Biochemist: The target is a DUF1499 domain-containing protein from Gammaproteobacteria, possibly just one domain of it: MRLTAGFSPLPVILLLALTGCGAMTEHRVGVVEGELTKCPEWPRCVSSQEANSDKQVDPLVLTVGNREGWDSAMAAVADMERTTIVEERDGYLRAEIISPWRFYTDDLELLLMPEEGIIHVRSTGRIGYYDFNVNRDRAEALRSELVQRGVVMAP

The starting design is a 68-residue minibinder: QEELSPEEIVALFDKYVKKYAAAQKAGVSEDSAKAKSLRRKIKKLLKEAAEDKELFKKLFELTMKYGQ

Modelled complex:
């Protein structure tokens, strides 16, 4: 329901706007209808399920069986600095990455597509307009690590 | 209700991140009351700048400058 209190106490509306345009700063994660959640509008997210080239990364193409590939991907994510896997179920994983000084948190998500032999990847910031390409760099660093581990196809 | 200008936000952010960096260099725990207080103020300014492209970029650059 509306907080149309803007017609009433101006400070209340202003406070709500200042605290957050919550919808515009909220992160959304998870799987919706078998796919990773869409990237937010702002350039702070990449995903292998995005069509927009500014947000698109290639999926991770497995060169081994699904179990070996998935277990290796989970291990690689768990080895990343300041990273904690916070959700894991049925070929889905979400990790939180906390900045060195804990000023912000990013999300990294993997989704296994067993019939296609691929892992979709999404890496996103939770707030702010711009991420200085950190999320693309993270996705490509994970790819490089998995290529080095012998479980993902080289680009 | 007084609104901070972009310049005031940058100045406060710079001040708080400098203090945070100095505390880290001095070995102050990240879980200390001082570190938590500074981090809270820094995060609030990041949220205030979240929808302003140029301001957010500047704040992020300041964290990089001091070793984030």
């Amino acid at each position: 329901m509306r907080l149309t209190a803007g017609f009433s106490p101006l400070p209340v509306i202003l406070l709500l706007a200042l605290t957050g345009c919550g919808a515009m700063t909220e992160h959304r994660v998870g799987v919706v209808e078998g796919e990773l959640t869409k990237c937010p509008e702002w350039p702070r997210c990449v995903s292998s399920q995005e069509a927009n080239s500014d947000k698109q990364v290639d999926p991770l193409v497995l060169t081994v069986g699904n179990r070996e590939g998935w277990d290796s991907a989970m291990a690689a994510v768990a080895d990343m600095e300041r990273t904690t896997i916070v959700e894991e179920r049925d070929g889905y994983l979400r990790a939180e990455i906390i900045s060195p000084w804990r000023f912000y948190t990013d999300d990294l998500e993997l989704l296994l597509m067993p019939e296609e032999g691929i892992i979709h990847v999404r890496s996103t910031g939770r707030i702010g307009y711009y991420d200085f390409n950190v999320n693309r760099d993270r996705a490509e660093a994970l790819r490089s690590e998995l290529v080095q581990r012998g479980v993902v196809m080289a680009p | 209700q007084e609104e901070l200008s972009p310049e005031e936000i940058v100045a406060l952010f710079d001040k708080y991140v400098k203090k945070y960096a100095a505390a880290q260099k001095a070995g102050v725990s990240e879980d200390s009351a001082k570190a938590k207080s500074l981090r809270r103020k820094i995060k609030k300014l990041l949220k205030e700048a979240a929808e302003d492209k140029e301001l957010f970029k500047k704040l992020f650059e300041l964290t990089m400058k001091y070793g984030q």

How does it sit?

Structural biologist: Against target loops rich in aromatic residues. The binder's first two helices contact target W101 and F103, while binder E30 and D31 form salt bridges with target R102. Helix 3 reaches target Y104, G128, Y129 and F132. The structures and binding effects here, however plausible, are computed rather than measured.

Biochemist: The first step is F56W, in helix 3, where phenylalanine rests on target G128. Does the binder attach better?

Structural biologist: Yes, far better in the prediction, and this becomes the reference. W56 spans target I127 through Y130 and hydrogen-bonds to the Y130 backbone. The larger ring and its NH donor probably both contribute.

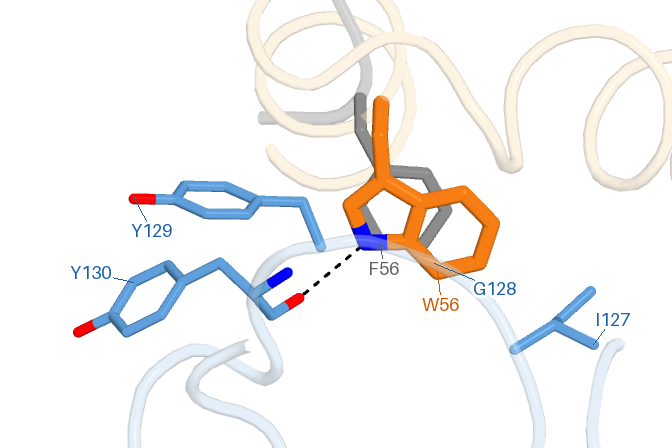
F56W beside target I127, G128, Y129 and Y130, with the old side chain gray, the new one orange and target residues blue. Dashes in these pictures mark polar contacts in a single prediction; the text counts only contacts that most of the models share.

Biochemist: In the reference, binder loop residue E51 hydrogen-bonds to target T25. Does E51D weaken the interaction?

Structural biologist: No, the predicted interaction is essentially unaffected, and the reference stays. The shorter aspartate loses T25 and only grazes target W42, suggesting that bond matters little.

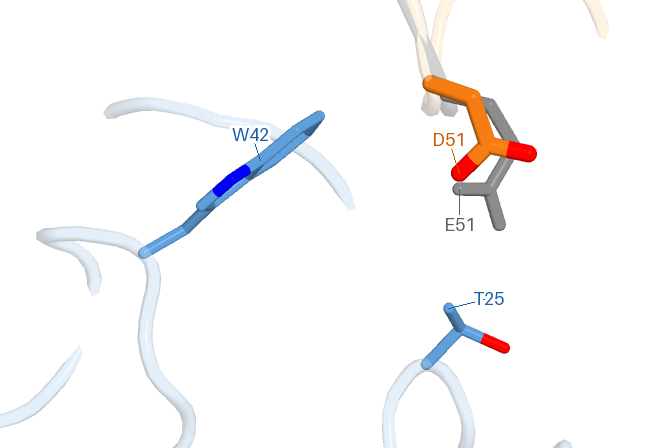
E51D with target T25 and W42.

Biochemist: L46, in helix 2, brushes target F103 and I127. Would L46I disrupt binding?

Structural biologist: Yes, modelled binding is weaker, so we keep leucine. Isoleucine packs against target F103 and Y104, and binder W56 gains Y104, while the bond to target T25 goes. These contacts don't readily explain the decline.

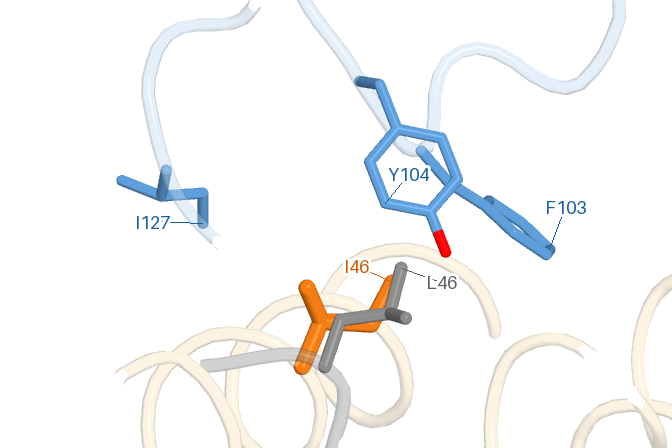
L46I with target F103, Y104 and I127.

Biochemist: Binder D14 has no lasting target contact, and G67, ending helix 3, skims target W101. Does D14E+G67I hurt binding?

Structural biologist: No, computed binding is essentially unchanged, and the pair is set aside. E14 stays out of contact, I67 lies against target P100 and W101, and binder L46, W56 and T63 engage target Y104. The added contacts bring no net benefit here.

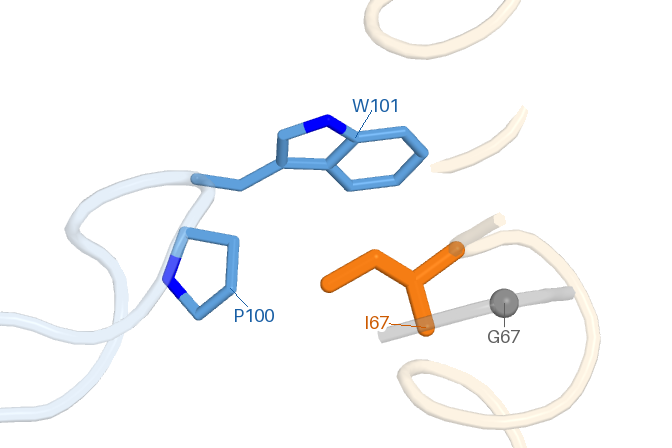
G67I with target P100 and W101.

Biochemist: E61, in helix 3, leans on target F132, and the binder's terminal Q68 now has no stable contact. What does E61F+Q68M do to affinity?

Structural biologist: It reduces predicted affinity, so the reference stands. F61 only grazes target F132, and M68 hardly reaches target W101. Neither hydrophobic side chain seems to find a snug site, though I can't separate their effects.

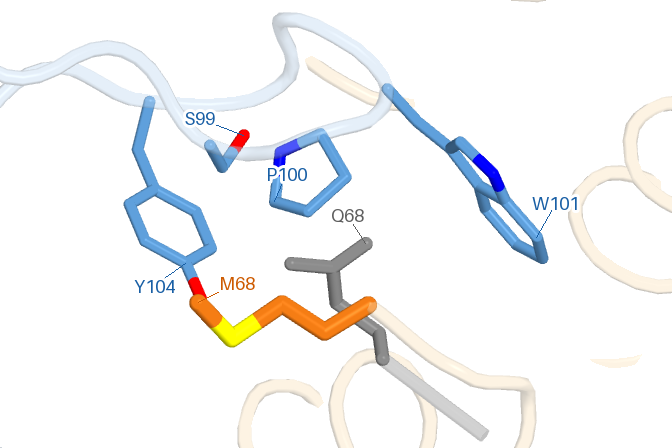
Q68M with target S99, P100, W101 and Y104.

Biochemist: Q24 in helix 1 and Y66 in helix 3 both touch target W101. Would Q24Y+Y66F leave binding unaffected?

Structural biologist: No, binding is expected to drop, and we discard the pair. The binder sits differently, with Y24 against target P43, Y129 and Y130, and F66 just reaching Y130. Both leave W101, but either replacement could be responsible.

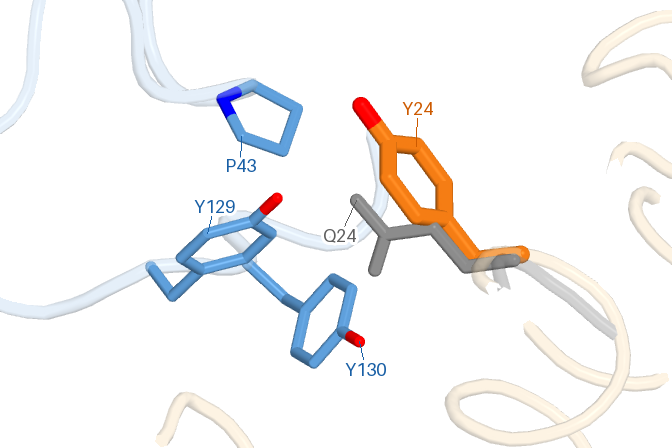
Q24Y with target P43, Y129 and Y130, the old binder laid onto the new pose.

Biochemist: Binder loop residue E30 pairs with target R102, and G67 skims target W101. Does the binder attach better after E30Q+G67I?

Structural biologist: Yes, it is predicted to attach better, and this is the new reference. Q30 stays against R102 but trades the salt bridge for a hydrogen bond to the target P100 backbone. I67 covers P100 and W101, and binder Y20 bonds to the W101 backbone. Since G67I made no difference alongside D14E, Q30 may be the key, but the gain could need both.

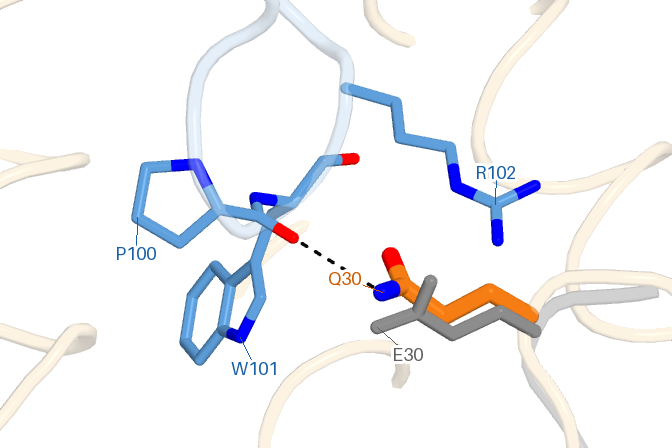
E30Q with target P100, W101 and R102.

Biochemist: K53, in helix 3, lies against target Y129. Does K53E weaken the interaction?

Structural biologist: Yes, severely in the model, so lysine stays. The binder adopts another pose, with E53 against target W101. A long, positive side chain probably suits the Y129 ring better than a carboxylate does.

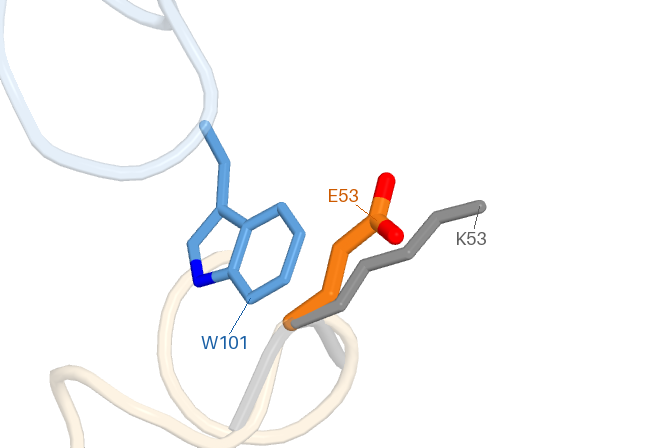
K53E with target W101, the old binder laid onto the new pose.

Biochemist: Binder L46 now contacts target Y104, and E51 bonds to target T25. Would L46I+E51D disrupt binding?

Structural biologist: Yes, predicted binding falls sharply, and neither is kept. The pose shifts, leaving I46 and D51 only brushing target F132 and W101, respectively, and binder T63 loses target Y104. E51D alone was neutral on the earlier reference, so its effect may depend on context, or L46I may dominate.

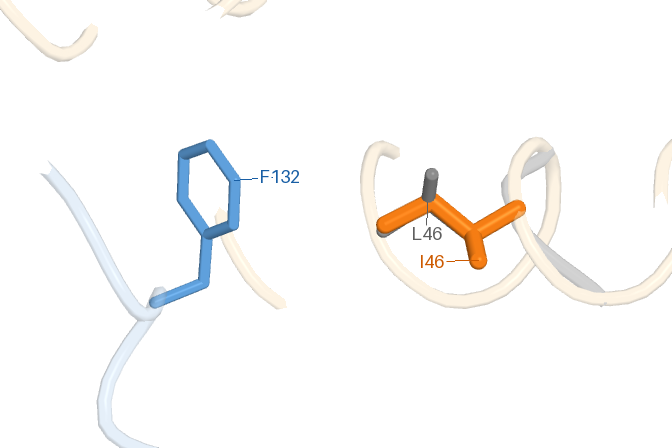
L46I with target F132, the old binder laid onto the new pose.

Biochemist: E3, near the binder's N-terminus, makes no regular target contact, while L46 meets target Y104. Does E3P+L46I hurt binding?

Structural biologist: No, predicted binding is about the same, and the reference is retained. P3 stays clear of the target. I46 touches target F103 and Y104, but binder T63 loses Y104 and I67 loses target P100. Isoleucine can apparently be tolerated, though no design containing it has improved.

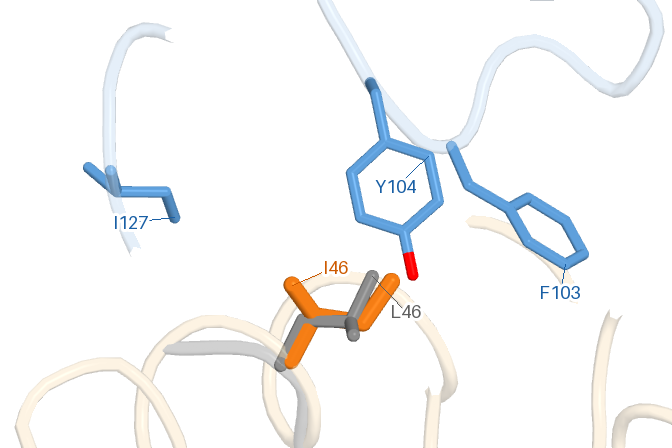
L46I with target F103, Y104 and I127.

Biochemist: A50, in helix 2, sits against target I127, and L59, in helix 3, grazes target Y104. What does A50P+L59I do to affinity?

Structural biologist: It greatly reduces computed affinity, so both are dropped. P50 loses the target, I59 still only grazes Y104, and binder V17 and Y20 lose their packing against target W101. Proline may distort the helix, although its effect isn't isolated.

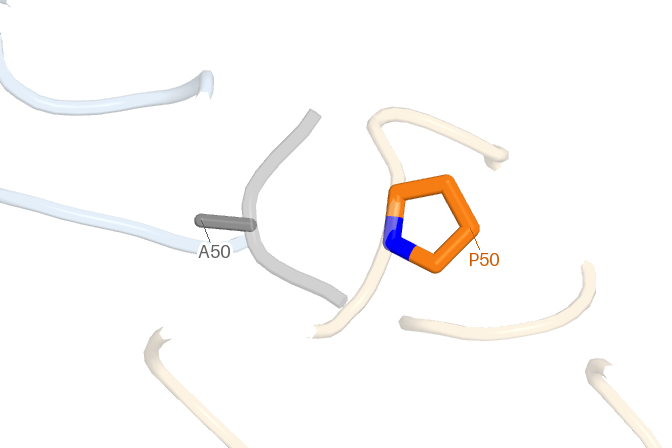
A50P, the old binder laid onto the new pose, with no target residue near enough to draw.

Biochemist: Binder E51 bonds to target T25, and F60, in helix 3, contacts target Y104, D131 and F132. Would E51P+F60L leave binding unaffected?

Structural biologist: No, modelled binding declines, and the reference holds. P51 meets target M24 instead, while L60 keeps Y104 and F132 but loses D131. Leucine may fill this aromatic patch less well, or proline may constrain the loop.

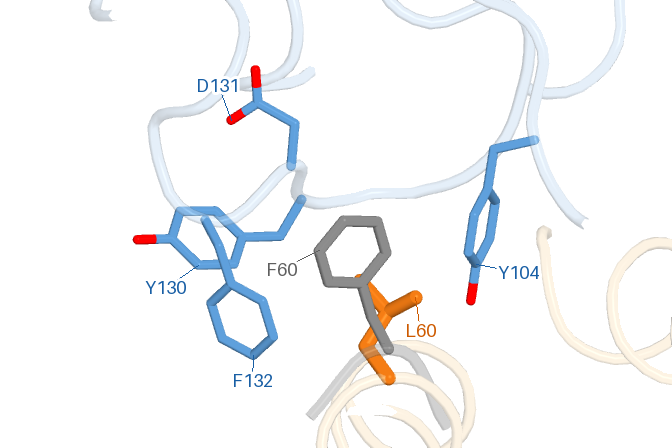
F60L with target Y104, Y130, D131 and F132.

Biochemist: Binder W56 covers target Y104 and I127 through Y130, bonding to the Y130 backbone. Does the binder attach better after W56Q?

Structural biologist: No, less well in the prediction, so tryptophan remains. Q56 touches only target G128 and bonds to its backbone. With phenylalanine also inferior, this site seems to want a broad ring and a hydrogen-bond donor together.

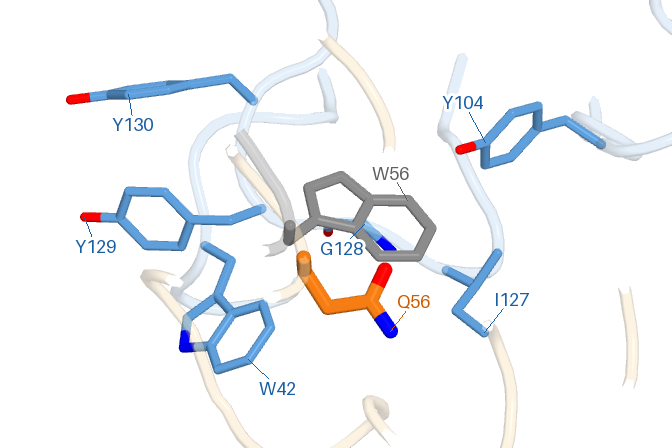
W56Q with target W42, Y104, I127, G128, Y129 and Y130.

Biochemist: In helix 3, K53 touches target Y129, while T63 contacts target F103 and Y104 and hydrogen-bonds to the latter. Does K53Y+T63V weaken the interaction?

Structural biologist: Yes, the predicted interaction weakens, and we keep the reference. Y53 reaches target Y129 and Y130, but V63, lacking a hydroxyl, retains only F103. The lost bond or the lost lysine charge could matter, though that bond also vanished with E3P+L46I at no net cost.

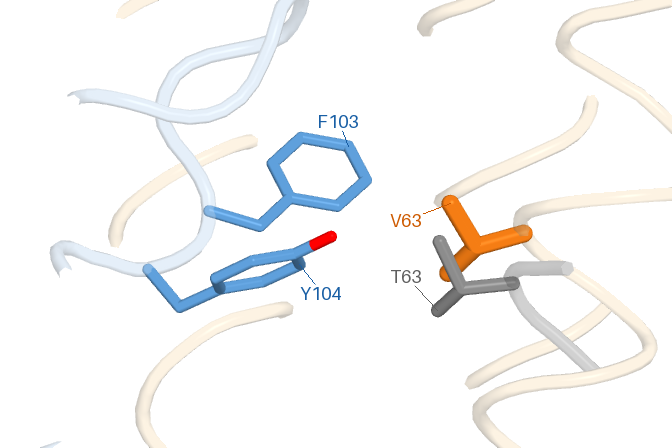
T63V with target F103 and Y104.

Biochemist: Binder Q30 bonds to the target P100 backbone and lies against target R102. Would Q30R disrupt binding?

Structural biologist: Yes, badly in the model, so glutamine stays. R30 keeps the backbone bond but puts a positive charge beside R102. Repulsion is the likely cause, and helix 3 also loses contacts with target P100, Y104 and D131.

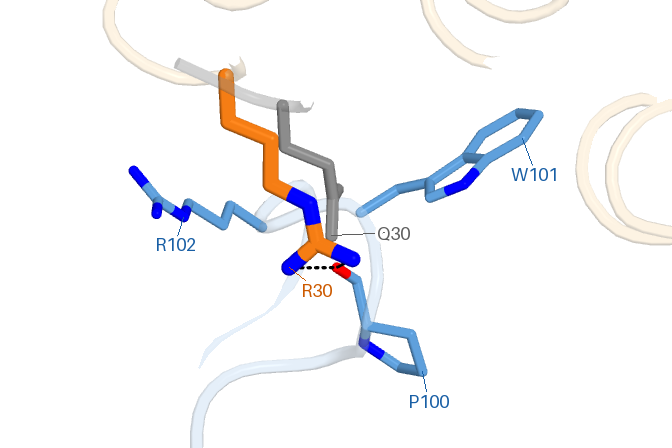
Q30R with target P100, W101 and R102.

Biochemist: K43, in helix 2, only brushes target R102 and F103. Does K43D hurt binding?

Structural biologist: Yes, predicted binding suffers greatly, and the replacement is rejected. D43 makes no lasting contact, binder Y20 loses its bond to target W101, and binder A50 leaves target I127. Aspartate favors helices poorly, so the damage may be indirect.

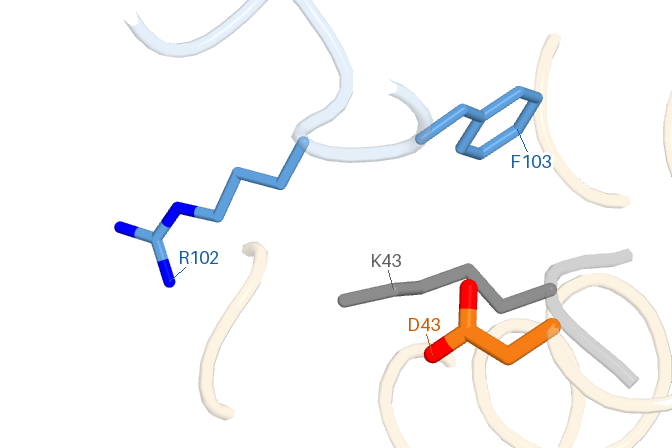
K43D with target R102 and F103.

Biochemist: Which design comes out best overall?

Structural biologist: The one carrying F56W+E30Q+G67I, predicted to bind far better than the start, with a confidently modelled interface. Its sequence is: QEELSPEEIVALFDKYVKKYAAAQKAGVSQDSAKAKSLRRKIKKLLKEAAEDKELWKKLFELTMKYIQ

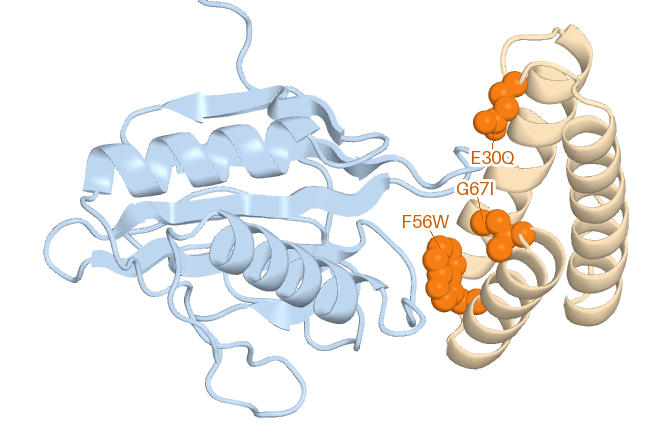
The final complex, with the target pale blue, the binder pale orange and side chains that differ from the start as orange spheres.

Biochemist: So what does this target want from a binder?

Structural biologist: The predictions favor covering its aromatic loops while hydrogen-bonding to their backbone. The clearest preference is tryptophan at binder position 56, spanning target I127 through Y130. Neutral glutamine at 30, beside target R102, is favored together with isoleucine at 67, against target P100 and W101. Binder V17, Y20, I42 and Y66 surround target W101 and F103, while L46, F60 and T63 meet target Y104.

They also favor keeping binder K43 and K53, and avoiding acidic replacements there, arginine at 30 or a smaller side chain at 56. Isoleucine at 46 offers no predicted gain, and proline at 50 or 51 is suspect, though each appears only in a pair.